The surface this nanobody covers is made of helices, a strand and neighboring loops on its target, an E2F/DP family winged-helix DNA-binding domain-containing protein from Otomorpha. All structures and changes in binding described here come from computation, not from experiment.

Target sequence: THTHTTEPHFAWHYRCDVSLWKLTKRFMELFCMAPDGILDLKEATQKLGTHKRRVYDITNVLFGIDVIQKESANKIKWS

Starting nanobody: QVQLQESGGGLVQPGGSLRLSCAASGTSFKSNVMGWYRQAPGKERELVASILIGFMPFYAESVEGRFTISRDNVKNTLYLQMNSLKPEDTAMYYCRDPTRVSWGQGTQVTVSS

In silico complex, binder last:
């Protein structure tokens, strides 16, 4: 049938559910507006009002596609 | 050193379309990320759209579904296709590599009856 939005395994297969997608958009806004292209992940976590695990989910994807790098202990920058 | 030049702005009626261009002089785009930004009179600059190599683009909620960012690495050009324009889209538009501090001159988009 045609109930794509109600099948739990379908949603889990794509990983980027609506909540994570919205958080990723807000994260990208912070990062793209960050001075000198450097983002403090503790500050981002606080501003996004979320858990650090959710922020790491986002940054792990960005690290995996090699578009960011570590600047220092809690800071990342665009590659 | 890369210099970015915005173009394609103009005066358009509500519901109209414009295509902005951002040309990089003399070199390939080096950054993995590029963005379009805008600043309306009396407001702070805001991110409109960004594009990452190998990933989907991101859009501000206010332009989602109406604007499309794209990148041509052969021509070293970044584009912003703006459809269904509204008066609140009136602003100076800038392209930028977010790893750099400086901003260009921008291109003015004015949406008015």
């Amino acid at each position: 049938t045609h109930t794509h939005t109600t099948e739990p395994h379908f949603a889990w297969h794509y990983r980027c559910d609506v909540s994570l997608w919205k958080l990723t958009k807000r994260f990208m806004e912070l990062f793209c507006m960050a001075p000198d292209g450097i983002l403090d992940l503790k500050e981002a976590t606080q501003k996004l009002g979320t858990h650090k695990r959710r922020v790491y989910d986002i940054t792990n994807v960005l690290f995996g596609i090699d578009v960011i790098q570590k600047e220092s202990a809690n800071k990342i920058k665009w590659s | 050193q890369v210099q970015l030049q915005e173009s394609g702005g103009g005066l358009v009626q509500p519901g109209g379309s414009l295509r902005l261009s951002c040309a990089a002089s003399g070199t390939s785009f080096k950054s993995n990320v590029m963005g379009w930004y805008r600043q309306a009179p009396g407001k702070e600059r805001e991110l409109v759209a960004s594009i990452l190599i190998g990933f989907m683009p991101f859009y501000a909620e206010s332009v989602e579904g109406r604007f499309t960012i794209s990148r041509d690495n052969v021509k070293n050009t970044l584009y912003l296709q703006m459809n269904s324009l509204k008066p609140e889209d009136t602003a100076m538009y800038y392209c930028r590599d977010p790893t750099r501090v400086s901003w260009g001159q921008g291109t003015q988009v004015t949406v008015s009856s």

Residues are numbered sequentially along each chain, not by an antibody scheme. Every mutation is in the binder, and each mutant is made from and compared with the current lead, initially the starting nanobody.

Q: Leu52 in CDR2 rests against target Met28 and Trp78. What does p.Leu52Asn do?

A: The mutant is strongly disfavored by the calculation. Asn52 only grazes target Val67, suggesting that a polar amide cannot replace leucine on this nonpolar patch. Leu52 stays.

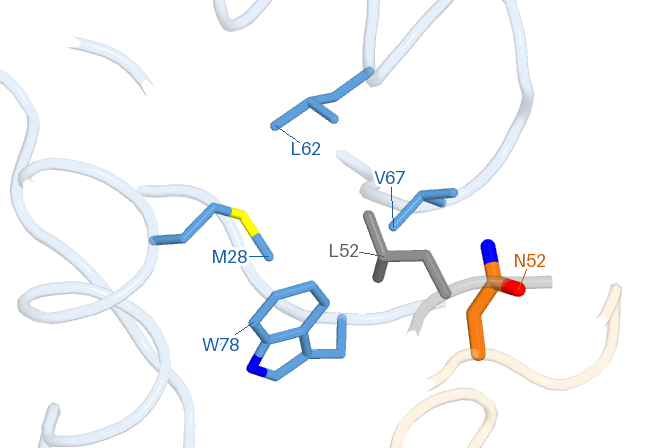
Close-up of p.Leu52Asn, with the old side chain gray, the new one orange, and target Met28, Leu62, Val67 and Trp78 blue. Only one of the repeated predictions is pictured each time, with dashes for its possible hydrogen bonds; the description keeps to bonds found in a majority of the models.

Q: Ile53 in CDR2 lightly brushes target Ile65 and Val67. How does p.Ile53Arg fare?

A: The calculation favors it, and it becomes the current lead. Arg53 lies against target Val67 and hydrogen-bonds to the Ile65 backbone, while binder Asn32 gains a bond to the backbone of target Ser79. Arginine probably suits this spot because its long stem can pack while its tip donates a hydrogen bond.

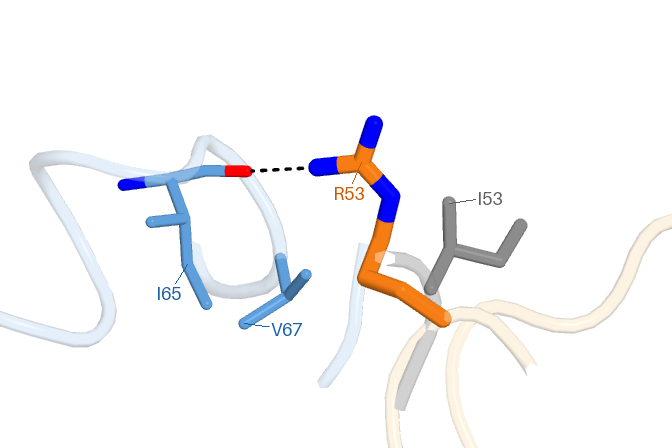
The p.Ile53Arg site beside target Ile65 and Val67.

Q: Val33 in CDR1 touches target Trp78, and binder Arg53 engages target Ile65 and Val67. What follows from p.Val33Leu with p.Arg53Val?

A: This pair is strongly disfavored and is dropped. Leu33 adds contact with target Cys32, but Val53 loses the hydrogen bond and scarcely reaches target Val67. Losing arginine is a plausible cause, though the two effects cannot be separated.

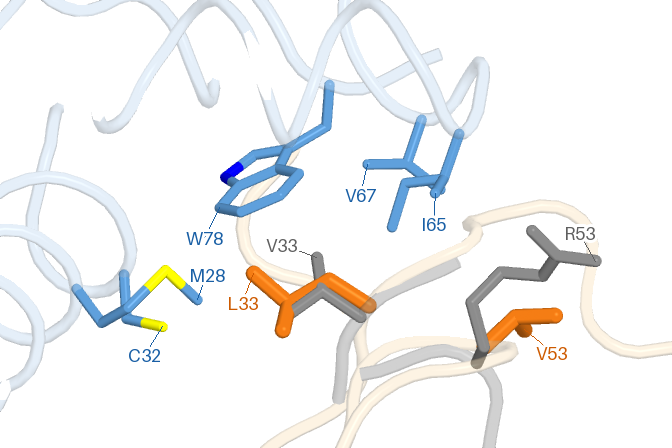
Mutations p.Val33Leu and p.Arg53Val with target Cys32, Ile65, Val67 and Trp78.

Q: In CDR3, Pro98 contacts target Cys32 and Trp78, and Thr99 meets the same tryptophan. What about p.Pro98Asn with p.Thr99Val?

A: Favored by the calculation, both mutations enter the current lead. Both new residues touch target Trp78, and Val99 also reaches target Ser79. Binder Arg96 gains hydrogen bonds to the target backbone at Cys32 and Ala34. Removing proline may let the loop settle, and valine may suit the aromatic ring better, but neither can be credited alone.

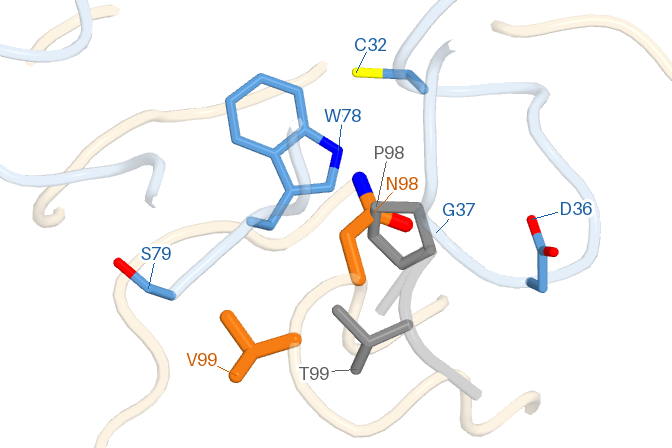
Mutations p.Pro98Asn and p.Thr99Val near target Cys32, Trp78 and Ser79.

Q: Binder Asn98 now sits against target Trp78. How does p.Asn98Trp compare?

A: The calculation strongly disfavors it, so Asn98 remains. Trp98 touches target Cys32 and Trp78, but binder Arg96 loses its bonds to target Cys32 and Ala34. The bulky ring probably disturbs the loop's fit.

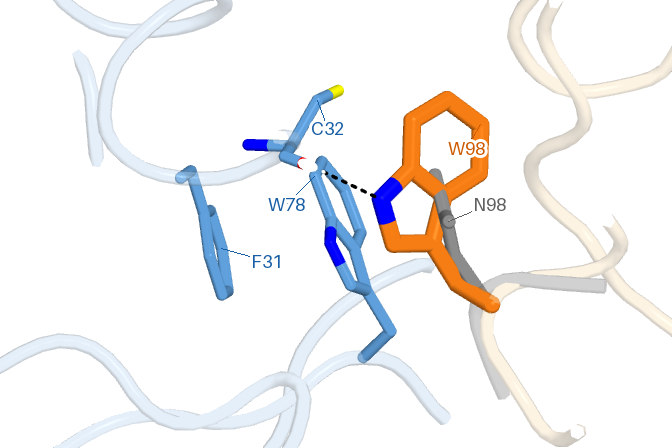
The p.Asn98Trp site with target Phe31, Cys32 and Trp78.

Q: Binder Arg53 meets target Ile65 and Val67, while Arg96 in CDR3 bonds to the target backbone at Cys32, Ala34 and Pro35. What happens with p.Arg53Phe and p.Arg96His?

A: The mutant is heavily disfavored and set aside. The binder shifts position, with Phe53 against target Met28 and Val67, and His96 bonding only to target Pro35. Lost backbone hydrogen bonds at either site could be responsible.

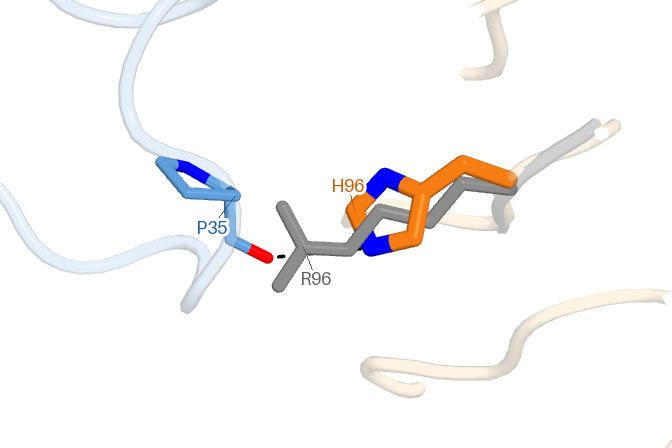
Mutation p.Arg96His beside target Pro35, with the old binder laid onto the new pose.

Q: What does p.Asn98Arg do to the binder, where asparagine contacts target Trp78?

A: It is strongly disfavored by the calculation and is not kept. Arg98 still touches the tryptophan, but binder Leu52 no longer does. Binder Asn32 and Arg96 also lose their respective bonds to target Ser79 and Cys32. A large residue here again seems to unsettle its neighbors.

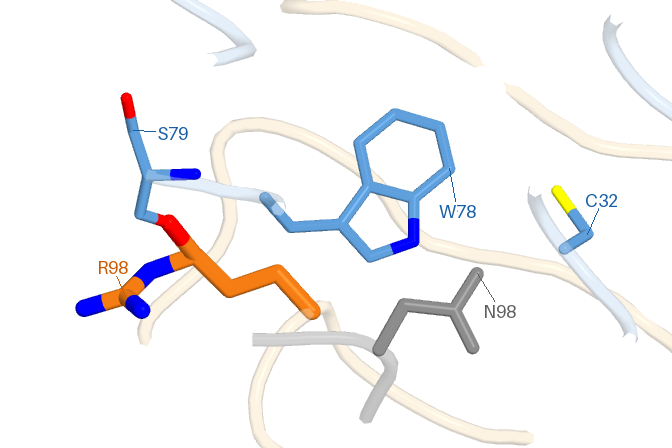
Mutation p.Asn98Arg with target Cys32, Trp78 and Ser79.

Q: Binder Val99 lies against target Trp78 and Ser79. What is the effect of p.Val99Ile?

A: The calculation disfavors this mutant by a wide margin, and Val99 stays. Ile99 has the same partners, while binder Leu52 loses target Val67. Space may be tight, but the contacts do not explain so large a penalty.

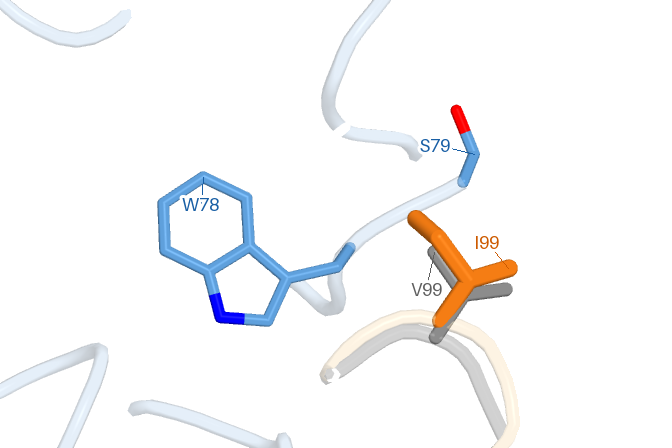
The p.Val99Ile site beside target Trp78 and Ser79.

Q: In the current lead, Val33 touches target Val67 and Trp78. How does p.Val33Lys fare?

A: It is neither favored nor disfavored, so Val33 is retained. Lys33 contacts target Cys32 and Trp78. Its hydrocarbon stem probably stands in for valine, with enough length to keep the charge clear.

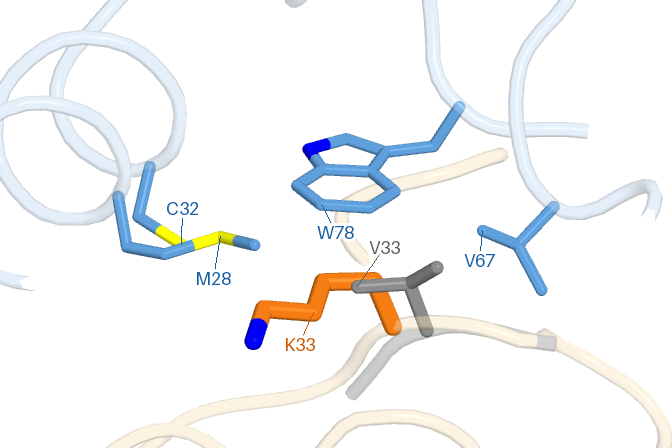
Mutation p.Val33Lys among target Met28, Cys32, Val67 and Trp78.

Q: Binder Arg53 engages target Ile65 and Val67, and Phe58 in CDR2 nestles against target Trp21, Thr24 and Met28. What comes of p.Arg53Tyr with p.Phe58Tyr?

A: The combination is disfavored and is left behind. Tyr53 keeps arginine's partners and adds a bond to the backbone of target Asp66. Tyr58 touches target Lys25 and Met28 but leaves Trp21 and Thr24. That lost packing may outweigh the new bond, although neither mutation is tested alone.

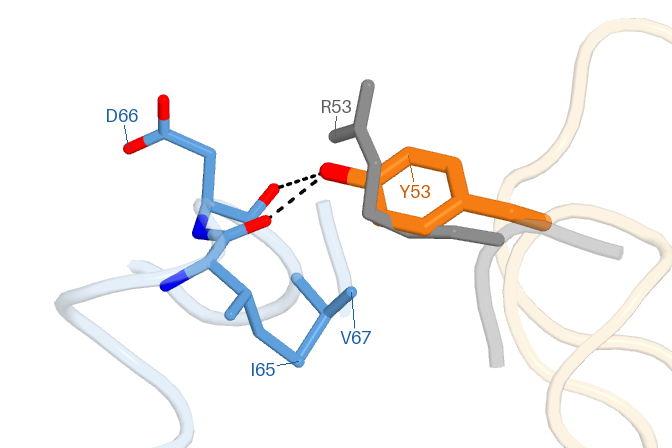
Mutation p.Arg53Tyr with target Ile65, Asp66 and Val67.

Q: Binder Phe58 covers target Trp21, Thr24 and Met28 along a helix. What does p.Phe58Lys bring?

A: Strongly disfavored by the calculation, this mutant is discarded. Lys58 finds no lasting contact, and neighboring Tyr59 loses its bond to target Lys25. A flexible, charged chain is evidently a poor substitute for a broad ring on this helix face.

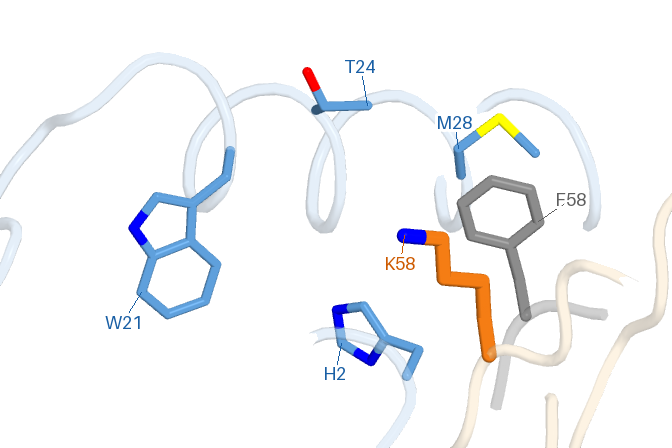
The p.Phe58Lys site with target Trp21, Thr24 and Met28.

Q: Tyr59 in CDR2 hydrogen-bonds through its backbone to target Lys25. What happens with p.Tyr59Val?

A: The calculation is essentially indifferent, and the current lead stands. Val59 makes the same bond, presumably because this main-chain interaction asks little of the side chain.

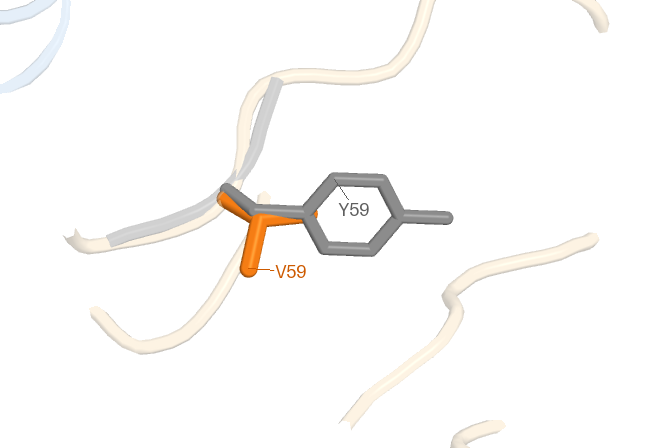
Mutation p.Tyr59Val, with no target residue near enough to draw.

Q: Met56 in CDR2 leans on target Ile65. How does p.Met56Pro compare?

A: This mutant is favored and takes over as the current lead. Pro56 merely skims target Trp21, and binder Tyr59 loses its backbone bond. However, binder Phe55 gains contact with target Leu62 and Ile65, and binder Asn32 with target Val67. Proline may act indirectly, restraining the loop so that its neighbor packs better.

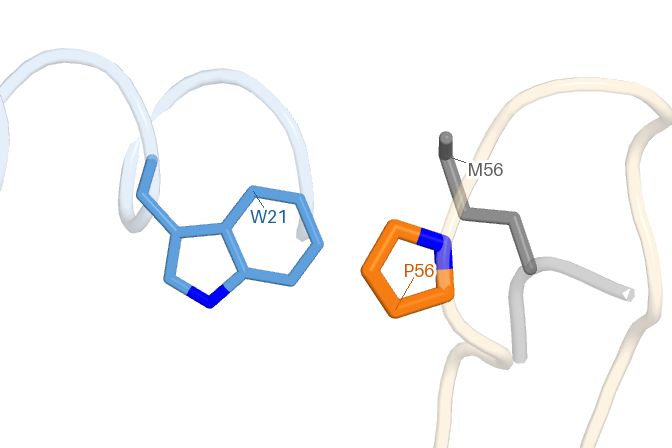
Mutation p.Met56Pro near target Trp21, with the old binder laid onto the new pose.

Q: Asn32 in CDR1 touches target Val67 and bonds to the Ser79 backbone. Binder Asn98 touches target Trp78 and now bonds to the Cys32 backbone. What about p.Asn32Ser with p.Asn98Ser?

A: The calculation disfavors the pair, so both asparagines stay. Ser32 preserves its interactions, whereas Ser98 keeps target Trp78 but loses the hydrogen bond. Serine may be too short there, though a cost at binder position 32 cannot be excluded.

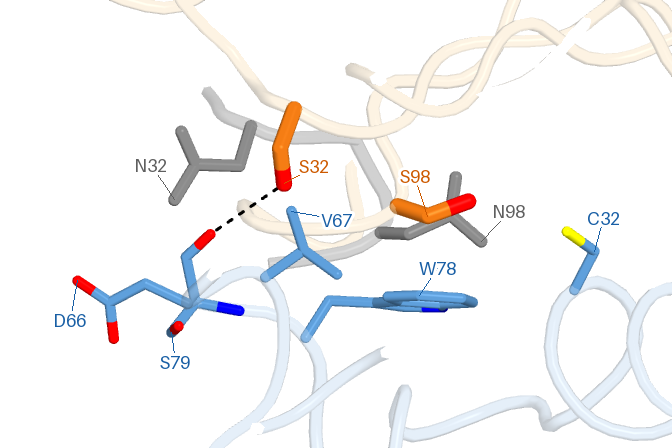
Mutations p.Asn32Ser and p.Asn98Ser with target Cys32, Val67, Trp78 and Ser79.

Q: Binder Phe55 rests on target Leu62 and Ile65. What does p.Phe55Val do?

A: Valine is disfavored, and Phe55 remains. Val55 reaches only target Ile65, and binder Asn32, Leu52 and Arg53 all lose their packing against target Val67. The smaller side chain probably covers too little nonpolar surface, despite new hydrogen bonds elsewhere.

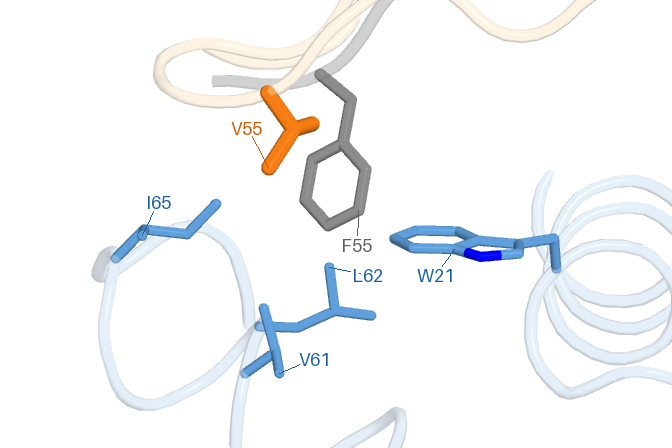
The p.Phe55Val site with target Trp21, Val61, Leu62 and Ile65.

Q: Binder Arg53 engages target Ile65 and Val67, and binder Arg96 holds the target backbone at Cys32, Ala34 and Pro35. What results from p.Arg53Asp with p.Arg96Thr?

A: The mutant is strongly disfavored and is not carried forward. It cannot be placed reliably on the target, so its contacts are unknown. The shorter side chains plausibly fail to replace the arginines' hydrogen bonds.

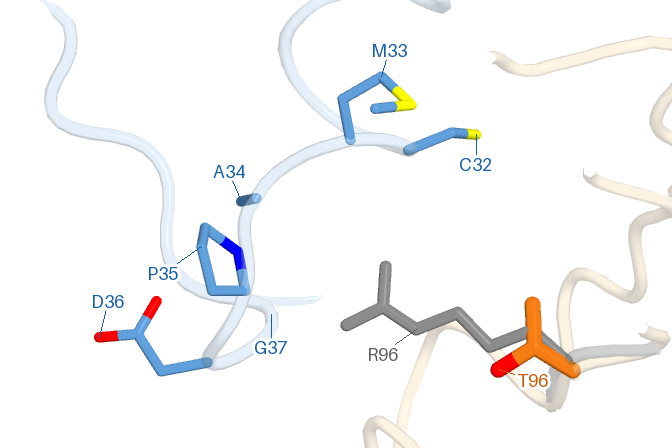
Mutation p.Arg96Thr near target Cys32, Ala34 and Pro35, with the mutant laid onto the earlier design's pose.

Q: Binder Val33 sits against target Trp78. How does p.Val33Asp fare?

A: The calculation heavily disfavors it, leaving Val33 in place. Asp33 still touches the tryptophan, but binder Asn32 loses target Val67 and Ser79, and binder Leu52 also loses Val67. Unlike lysine, aspartate holds its charge close to the backbone, probably forcing it against nonpolar surface.

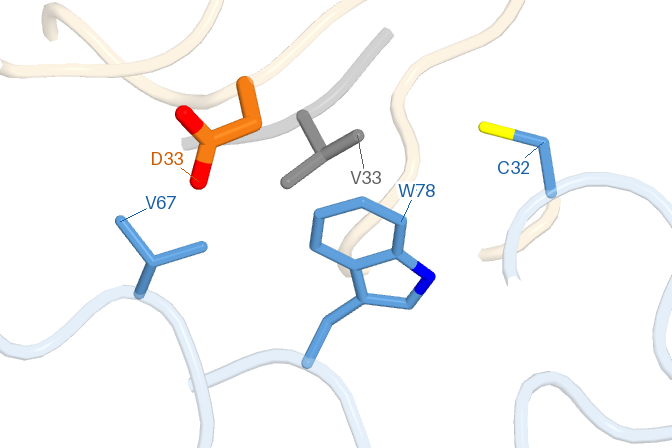
Mutation p.Val33Asp beside target Cys32, Val67 and Trp78.

Q: Binder Phe58 now contacts target Trp21, Thr24, Lys25 and Met28. What is the effect of p.Phe58Trp?

A: The result is about even, and Phe58 is kept. Trp58 lies against target Lys25 and Glu29 and bonds to the Lys25 backbone. These interactions appear to offset the packing it gives up.

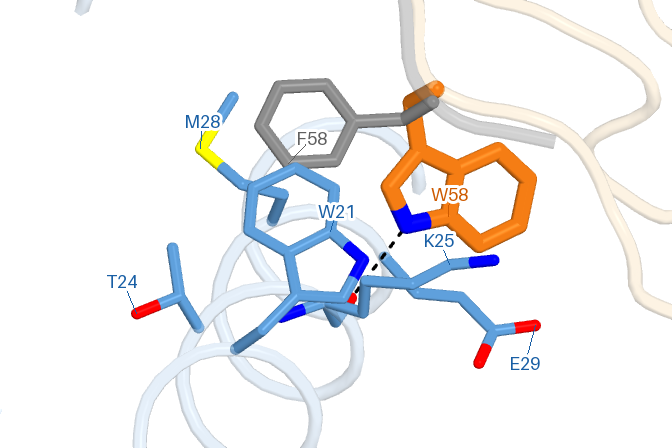
Mutation p.Phe58Trp with target Trp21, Thr24, Lys25, Met28 and Glu29.

The best design overall carries p.Ile53Arg, p.Met56Pro, p.Pro98Asn and p.Thr99Val. The calculation strongly favors it over the starting nanobody, and its interface is predicted with confidence.

Final sequence: QVQLQESGGGLVQPGGSLRLSCAASGTSFKSNVMGWYRQAPGKERELVASILRGFPPFYAESVEGRFTISRDNVKNTLYLQMNSLKPEDTAMYYCRDNVRVSWGQGTQVTVSS

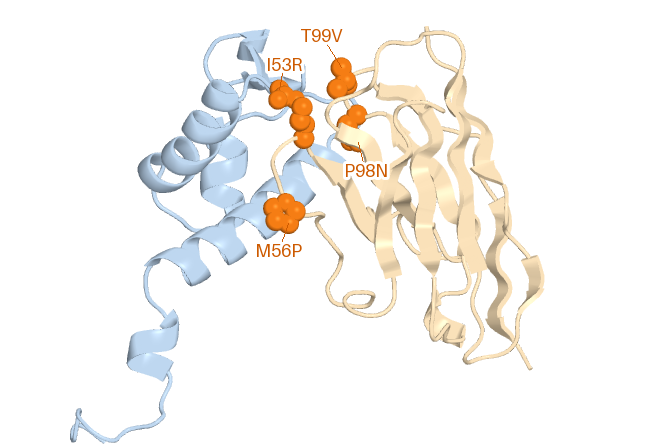
The whole final complex, with the target pale blue, the binder pale orange and the mutated side chains as orange spheres.

Against this target, the predictions favor nonpolar packing supported by hydrogen bonds to the target's backbone. Binder Leu52 spans target Met28, Val67 and Trp78, with binder Val33 and Val99 also meeting that tryptophan. Binder Phe55 covers target Leu62 and Ile65, apparently helped by the adjacent proline, and phenylalanine or tryptophan at binder position 58 suits the helix around target Lys25. Framework Tyr37 and Leu47 also contact target Cys32 and Met33, but are never varied.

For the hydrogen bonds, the predictions favor donors with enough reach: binder Arg53 to target Ile65, binder Arg96 to target Cys32, Ala34 and Pro35, and binder Asn98 to target Cys32. Arg96 is replaced only in double mutants, so its individual importance is inferred.

In the binder, lysine at 33 and valine at 59 are tolerated without predicted gain. The predictions argue against asparagine at 52, aspartate at 33, lysine at 58, valine at 55, bulky residues at 98 and even the small step to isoleucine at 99.